Researcher: The target is the Cro repressor protein: MNCTRESLRAARIKKSLTQKRLAELTGVTETTIRNIENGRSCPSFKLSIMLAKLLNVDFETLWEYDFRNS

The starting design is a nanobody: EVQLLESGGGEVQPGGSLRLSCAASGFTLSKVPVSWYRQAPGKQREWVSVITEKGFSYYAESVKGRFTISRDNAKNTLYLQMSSLRAEDTAVYYCAKFDLSATEESVSLFEYWGQGTLVTVKP

Co-folded model of the target and the binder:
């Protein structure tokens, strides 16, 4: 069980993108984006870079809680 | 143009250590995220580690605490220090970089890979 990724959701909404549109832009399914935002799955490394770049947010800022859990 | 050349692979005993190098040319290492990947025989290529432009390092769970990614910007060279090696670490190791180009319509990901260096952890 994972927490909702609020930073990802907020960044997407600030760009006025739907989950579907973000999925289209990054070459994945809408379900993939939804699961990542809802904390049900982790993005692949390539997808994590693409999302940070597309949403114009630093990788570290966007994924801060995903990579700080050790 | 863009070139990535891995070296430092070889045979090592379980529990041993090895340092891999990736000499980069045609781009500046510190300006993009640069990664290590590996591919064991019969398996898909898997992500191992990345160092970002800002110098933050991230690791796959399977290697956390055992591998350290670093770079030497003066030599434009990426490193992977491997320790506590296990049989499952046997693979061809690749360095890679990805360039992104975004439009209103799509994000294009350009992949650049080295030729790989073989690491064999003996039984």
């Amino acid at each position: 069980m994972n927490c909702t990724r609020e930073s990802l959701r907020a960044a997407r909404i600030k760009k006025s993108l739907t989950q579907k549109r973000l999925a289209e832009l990054t070459g994945v399914t809408e379900t993939t984006i939804r699961n990542i935002e809802n904390g049900r799955s982790c993005p692949s490394f390539k997808l994590s870079i693409m999302l940070a770049k597309l949403l114009n947010v630093d990788f570290e800022t966007l994924w801060e809680y995903d990579f700080r859990n050790s | 143009e863009v070139q990535l050349l891995e070296s430092g692979g070889g045979e090592v005993q379980p529990g041993g250590s090895l340092r891999l190098s990736c000499a980069a040319s045609g781009f500046t290492l510190s300006k993009v995220p640069v990664s290590w990947y590996r591919q064991a025989p019969g398996k898909q290529r898997e992500w191992v580690s990345v160092i970002t432009e800002k110098g933050f390092s991230y690791y796959a769970e399977s290697v956390k605490g055992r591998f350290t990614i670093s770079r030497d910007n003066a030599k434009n060279t990426l490193y992977l220090q491997m320790s506590s090696l296990r049989a499952e670490d046997t693979a061809v190791y690749y360095c890679a970089k990805f360039d992104l180009s975004a439009t209103e319509e799509s994000v294009s990901l350009f992949e650049y890979w080295g030729q790989g260096t073989l690491v064999t952890v003996k039984p």

How does it sit on the target?

Modeller: The prediction cannot place it with any confidence. All structures and binding changes here come from a computational assessment of predicted interfaces, not from measurement. Residues are numbered sequentially along each chain, not by an antibody scheme. Each step mutates the best binder so far, called the reference.

Researcher: Does P33L/Y58F/E104P disrupt the binder's association with the target?

Modeller: No, predicted association improves, and this becomes the reference. A pose now emerges: Leu33 in CDR1 rests on target Ile49 and Phe59, Phe58 in CDR2 meets target Phe59 and Phe67, and the backbone of Pro104 in CDR3 hydrogen-bonds to target Arg21. Nonpolar side chains plausibly suit this hydrophobic surface, though no single mutation can take the credit.

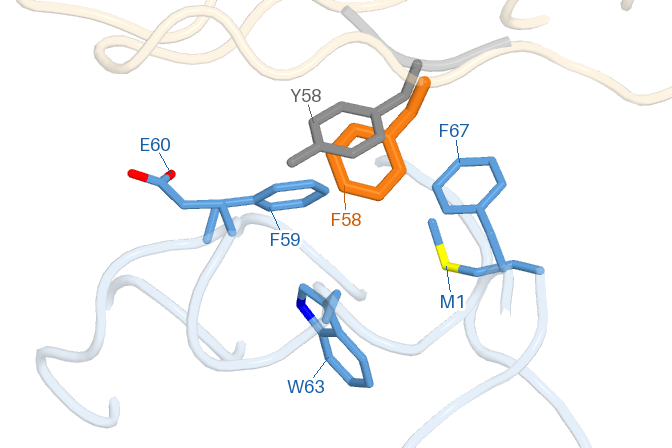
Y58F is shown with the old side chain gray, the new one orange, and target residues including Phe59, Trp63 and Phe67 blue. These views use one predicted model apiece and draw its polar contacts as dashes; a bond that most other predictions lack is treated as absent in the text.

Researcher: Is the F56L/L109G variant a poorer binder than the reference?

Modeller: Yes, it is predicted to be poorer. Binder position 56 shifts from target Glu60 to Glu64, and Gly109, lacking a side chain, loses leucine's contact with target Lys46. Binder Lys54 also loses its salt bridge to target Asp58, suggesting that the disturbance spreads.

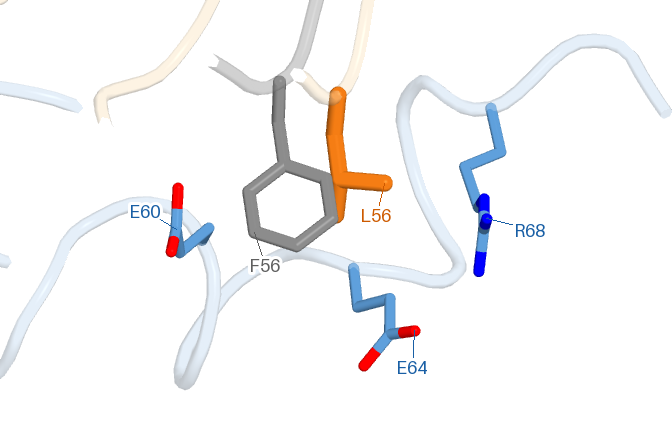
F56L is shown with target Glu60, Glu64 and Arg68.

Researcher: I'm worried E53N/L109D might wreck binding. Should I be?

Modeller: Binding is predicted to worsen, yes, and no reliable pose remains. Binder Glu53 has no stable contact in the reference, whereas Leu109 lies against target Lys46. Aspartate might seem a good partner for lysine, but leucine's nonpolar packing may matter more.

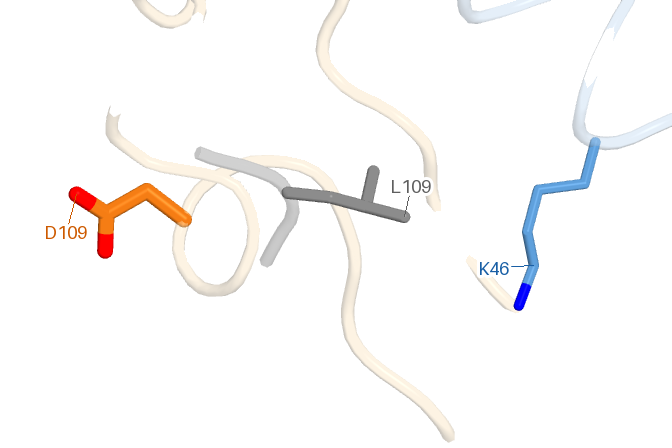
L109D is overlaid on the reference pose beside target Lys46.

Researcher: Does the A102V/S106A variant retain less affinity than the reference?

Modeller: No, its predicted affinity is higher, and it becomes the reference. Where Ala102 only grazes target Leu54, the larger Val102 packs against target Lys53. Ala106 brushes target Leu25. Nearby, binder Val107 trades packing on that leucine for a backbone-to-backbone hydrogen bond with it and reaches target Met50, so CDR3 may be better seated overall.

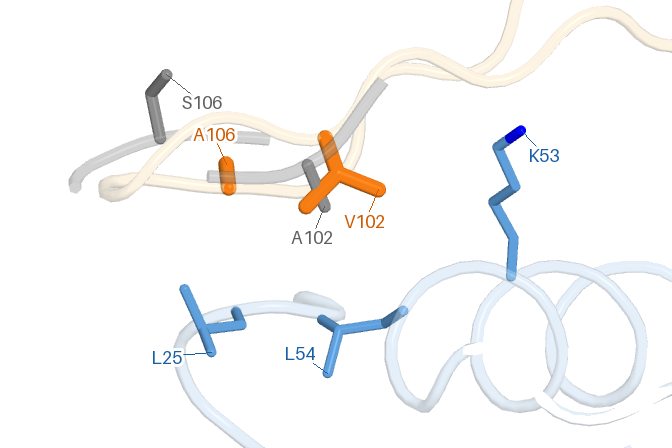
A102V/S106A is shown with target Leu25, Lys53 and Leu54.

Researcher: Does S57G/T103S/L109F strengthen binding?

Modeller: No, modelled binding gets far weaker. Gly57 and Ser103 only skim the target. Phe109 keeps leucine's contact with target Met50 but exchanges target Ile49 for Lys46, and binder Val107 loses its backbone hydrogen bond. The ring may be too bulky for the loop to stay seated.

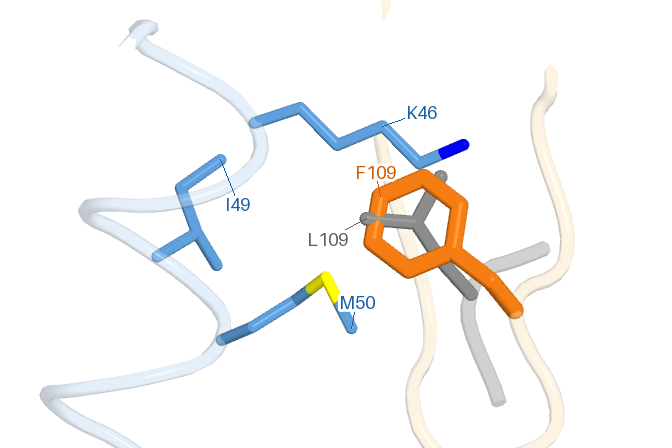
L109F is shown with target Lys46, Ile49 and Met50.

Researcher: With V102D/L109D, would the binder hold on more firmly?

Modeller: No, far less firmly according to the prediction, which no longer settles on a pose. In the reference, Val102 lies on target Lys53, and Leu109 on target Ile49 and Met50. Burying carboxylates there would probably be costly, since they must shed water.

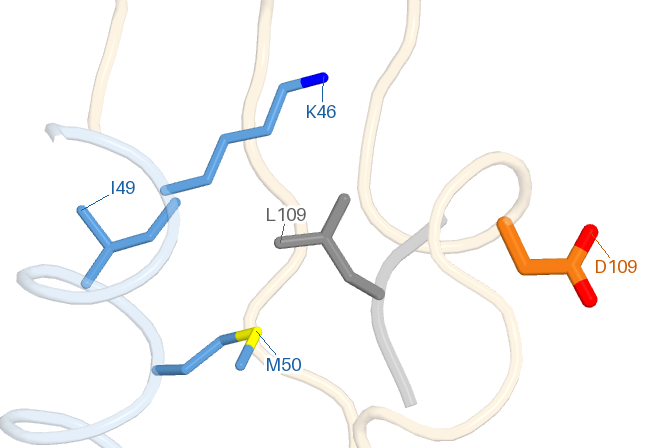
L109D is overlaid on the reference pose with target Lys46, Ile49 and Met50.

Researcher: Does S57T/L100I disrupt association?

Modeller: No, computed association improves, and both mutations carry forward. Thr57, like the serine, makes no lasting contact. Ile100 keeps target Ile49 and Lys53 but gives up Met50, while binder Val107 regains packing on target Leu25. Both new residues are beta-branched and might steady the backbone, but the contacts do not clearly explain the gain.

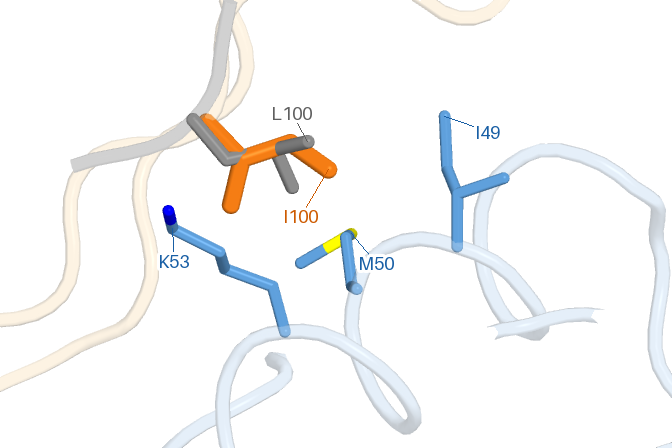
L100I is shown with target Ile49, Met50 and Lys53.

Researcher: Is K54R/Y59V/V102Y/A106M a poorer binder than the reference?

Modeller: Yes, it is expected to be poorer. Arg54 keeps the salt bridge to target Asp58 and adds one to target Glu60. However, Tyr102 only grazes target Lys53, where valine packs on target Lys53 and Leu54, and Val59 loses a light touch on target Phe67. The lost packing may outweigh the extra charge pair.

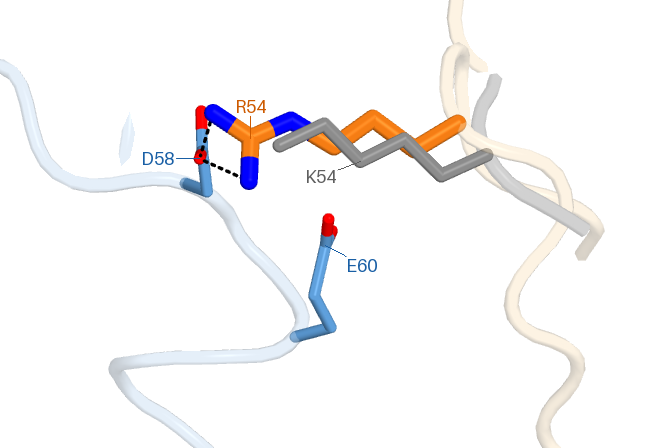
K54R is shown with target Asp58 and Glu60.

Researcher: Should I worry that I100V/A106P might wreck binding?

Modeller: No, it seems to leave predicted binding alone, so the reference stays. Val100 adds target Met50, and Pro106 sits more closely on target Leu25. Target Arg21 gains a salt bridge with binder Glu105 but loses its hydrogen bond to binder Pro104, so the changes may cancel.

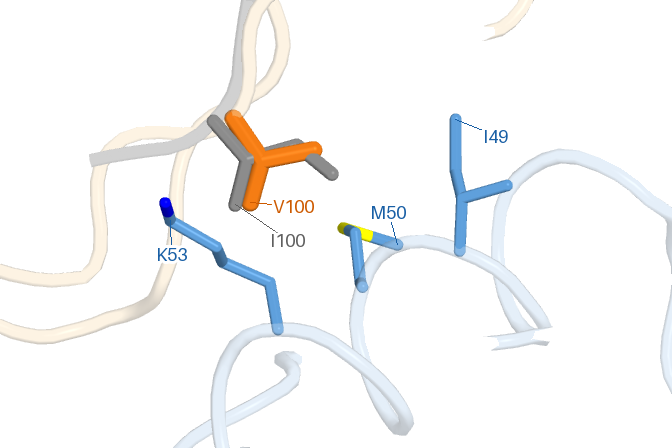
I100V is shown with target Ile49, Met50 and Lys53.

Researcher: Does F58Y/F98P retain less affinity than the reference?

Modeller: Yes, it is predicted to retain less. Tyr58 keeps target Phe59 and Phe67 but loses Glu60 and Arg68. Phe98 spans target Phe45, Lys46 and Ile49, whereas proline reaches only the last, and binder Glu111 loses its salt bridge to target Lys46. Either the added hydroxyl or the missing aromatic ring could be responsible.

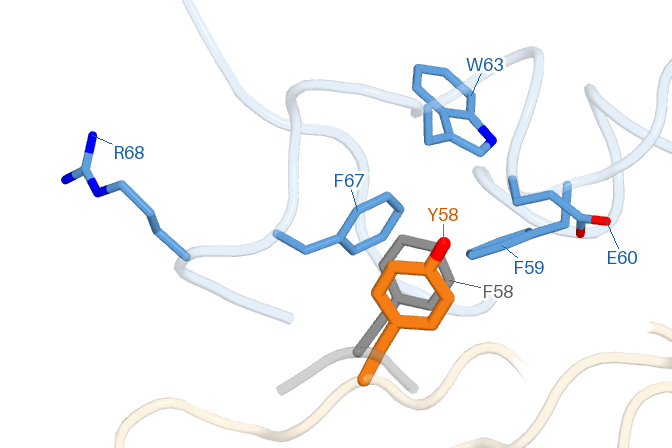
F58Y is shown with target Phe59, Glu60, Trp63, Phe67 and Arg68.

Researcher: Does F58L/V107I/L109W/E111D strengthen binding?

Modeller: No, computed binding gets much weaker. Leu58 loses target Glu60 and Arg68, Ile107 loses target Met50 and the backbone bond to target Leu25, and Trp109 loses target Ile49. Asp111 keeps its charge but no longer bridges to target Lys46, perhaps being too short. These losses cannot be weighed separately.

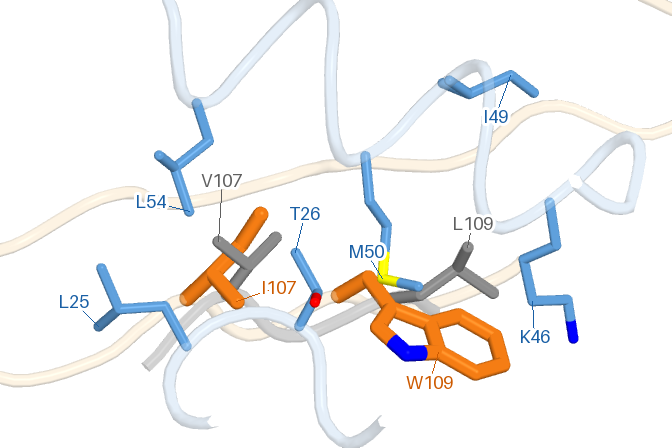
V107I/L109W is shown with target residues including Leu25, Lys46, Ile49 and Met50.

Researcher: Would V50I/F58D/F98W/V107E give a firmer hold?

Modeller: No, the predicted hold is far weaker, with no dependable pose. In the reference, all four positions touch hydrophobic side chains. Charge is a likely problem, since aspartate replaces the ring lying on target Phe59 and Phe67, and glutamate replaces the valine among target Leu25, Met50 and Leu54.

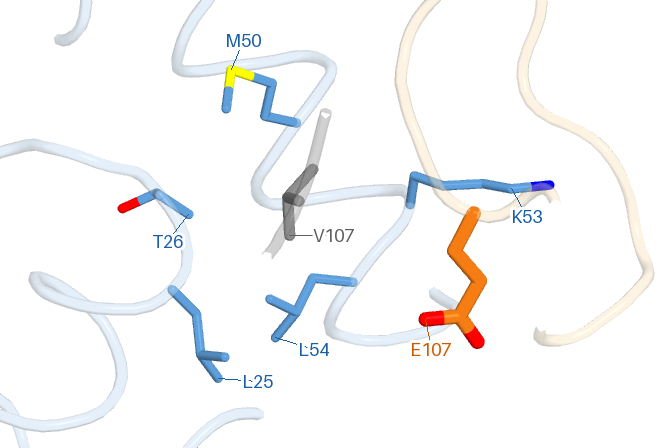
V107E is overlaid on the reference pose with target residues including Leu25, Met50 and Leu54.

Researcher: Does V50M/L109M disrupt association?

Modeller: Yes, modelled association is severely disrupted. Yet binder Met50 keeps target Phe45 and adds target Phe59, while Met109 touches the same target residues as leucine. The contacts do not explain the loss, though flexible methionines may fit less well than compact, branched side chains.

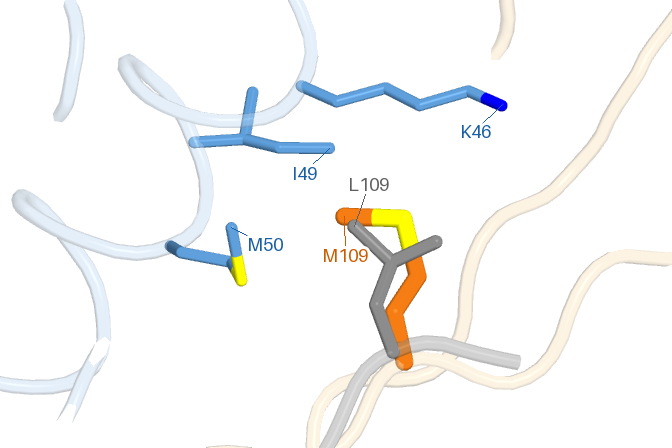
L109M is shown with target Lys46, Ile49 and Met50.

Researcher: Is F56R/I100V/P104E/S108K a poorer binder than the reference?

Modeller: No, it is predicted to be about equivalent, and is not kept. Arg56 still lies on target Glu60 but approaches the like charge of target Arg68. Val100 adds target Met50, and Lys108 finds no steady partner. Glu104 preserves the hydrogen bond to target Arg21, which uses the binder's backbone and so does not require proline.

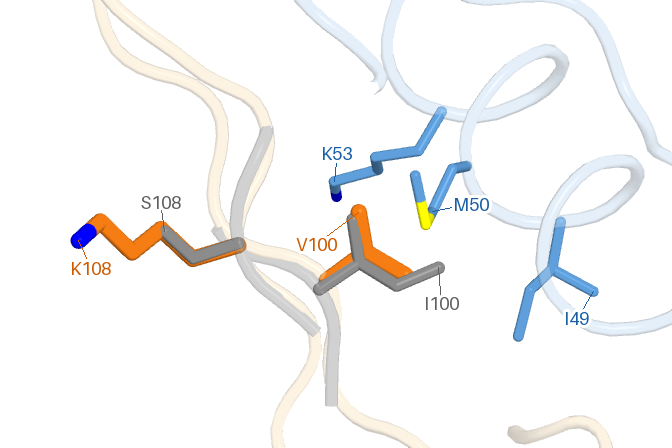
I100V/S108K is shown with target Ile49, Met50 and Lys53.

Researcher: I'm worried about what I100V/T103Y does to binding. Should I be?

Modeller: No, predicted binding hardly moves, and the reference stands. Val100 again adds target Met50, while Tyr103, despite its size, only skims target Leu25 as threonine does. The extra ring apparently finds little to pack against.

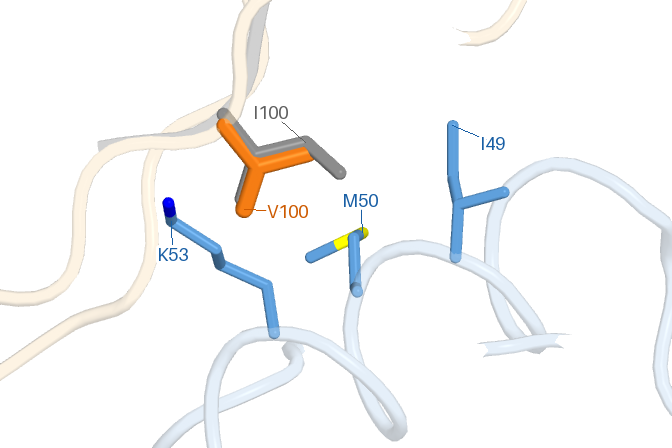
I100V is shown beside target Ile49, Met50 and Lys53.

Researcher: Does S35T/E105H retain less affinity?

Modeller: No, computed affinity is about the same, so neither mutation is kept. Thr35 rests on target Phe45 as serine does, and His105, like glutamate, only brushes target Arg21 and Leu25. The extra methyl and the change of charge both seem tolerated.

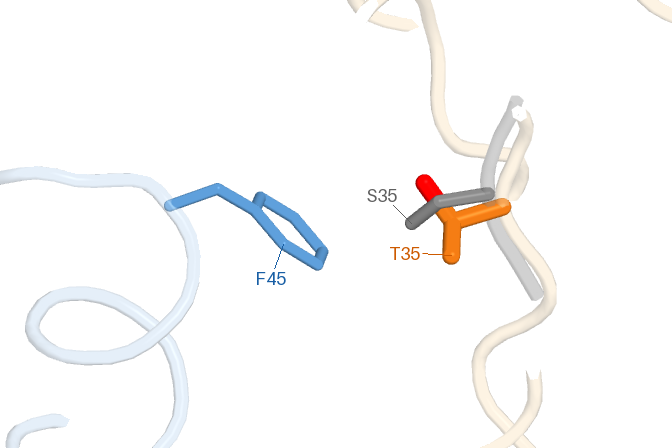
S35T is shown with target Phe45.

Researcher: Does F56E/P104L strengthen binding?

Modeller: No, predicted binding gets weaker. Glu56 gains a salt bridge to target Arg68, binder Thr52 gains a hydrogen bond to target Glu60, and Leu104 keeps the backbone bond to target Arg21. But Glu56 also sits against target Glu60, and pairing two acids may cost more than those gains return.

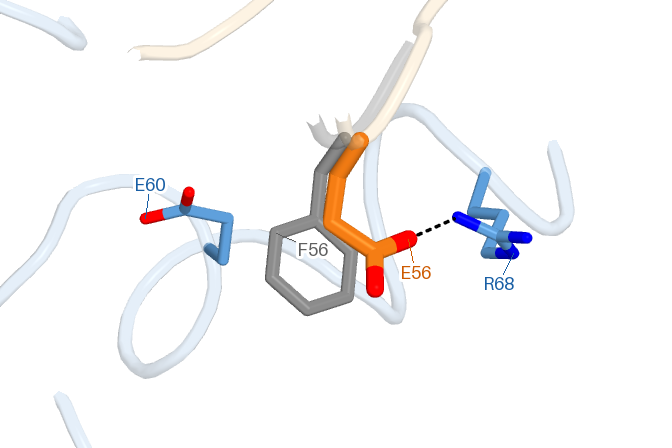
F56E is shown with target Glu60 and Arg68.

Researcher: With V34I/I100V/S101I/S108T, would the binder hold on more firmly?

Modeller: Yes, more firmly in the prediction, and this becomes the reference. Val100 adds target Met50, but the other variants carrying it come out level, so it is unlikely to explain the gain alone. Binder positions 34, 101 and 108 have no stable target contact before or after. They may help shape the loops, which the contacts cannot confirm.

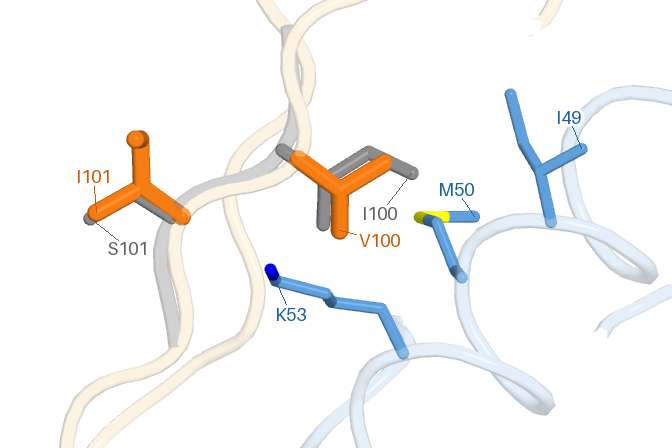
I100V/S101I is shown with target Ile49, Met50 and Lys53.

Researcher: Does Y59V/F98Y/V107I/E111R disrupt association?

Modeller: Yes, predicted association is greatly weakened. Arg111 loses the salt bridge to target Lys46, and Tyr98 loses contact with that lysine too. Ile107 keeps its backbone bond but shifts its packing, while binder Val100 loses target Ile49 and Met50. Charge reversal and a displaced CDR3 may both contribute, despite new polar contacts from CDR2.

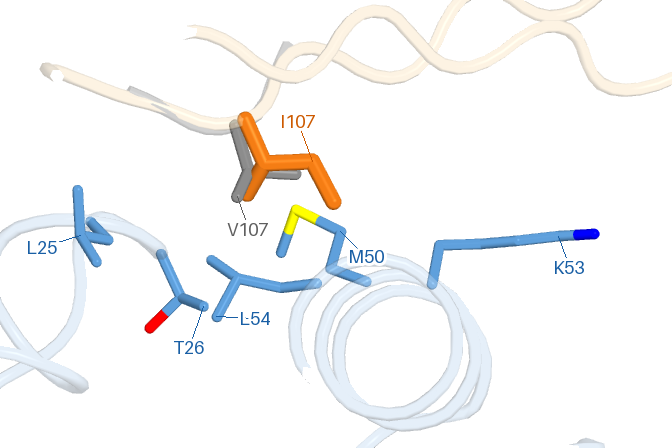
V107I is shown with target Leu25, Thr26, Met50, Lys53 and Leu54.

Researcher: Which design is best overall?

Modeller: The one combining P33L/Y58F/E104P, A102V/S106A, S57T/L100I and V34I/I100V/S101I/S108T, with position 100 ending as valine. It is predicted to bind far better than the start, with moderate confidence in its interface.

Its sequence is: EVQLLESGGGEVQPGGSLRLSCAASGFTLSKVLISWYRQAPGKQREWVSVITEKGFTFYAESVKGRFTISRDNAKNTLYLQMSSLRAEDTAVYYCAKFDVIVTPEAVTLFEYWGQGTLVTVKP

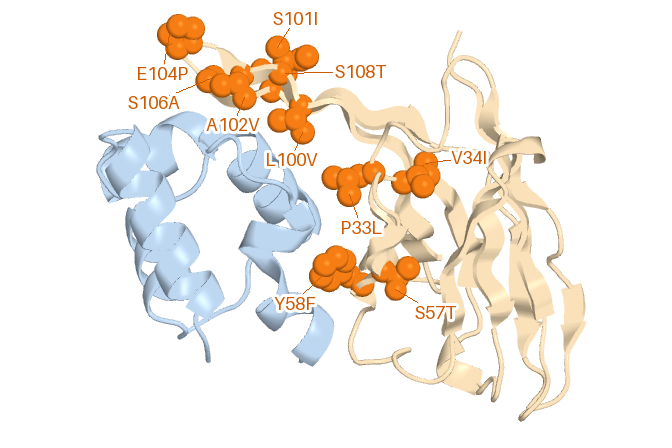
The final complex is shown with the target pale blue, the binder pale orange, and side chains that differ from the start as orange spheres.

Researcher: What does this target want from a binder?

Modeller: The predictions favor close-fitting nonpolar side chains on two mostly helical patches. Binder Leu33, Val50 and Phe58, with framework Tyr37 and Trp47, cover the aromatic patch of target Phe45, Phe59 and Phe67. In CDR3, Val100, Val102, Val107 and Leu109 put compact, branched side chains on the patch around target Ile49, Met50, Lys53 and Leu54, and the ring of binder Phe98 links the two. Around them, binder Lys54 pairs with target Asp58 and binder Glu111 with target Lys46, while the binder's backbone at 104 and 107 bonds to target Arg21 and Leu25.

The predictions disfavor acids at binder positions 56, 58, 102, 107 and 109, larger side chains in place of Val50, Val102 or Val107, and replacing Phe58, Phe98 or Glu111. Every variant that replaces Leu109 fares worse. Since the mutations come in groups, these preferences are inferences, but they point toward preserving snug hydrophobic packing rather than trading it for an extra salt bridge.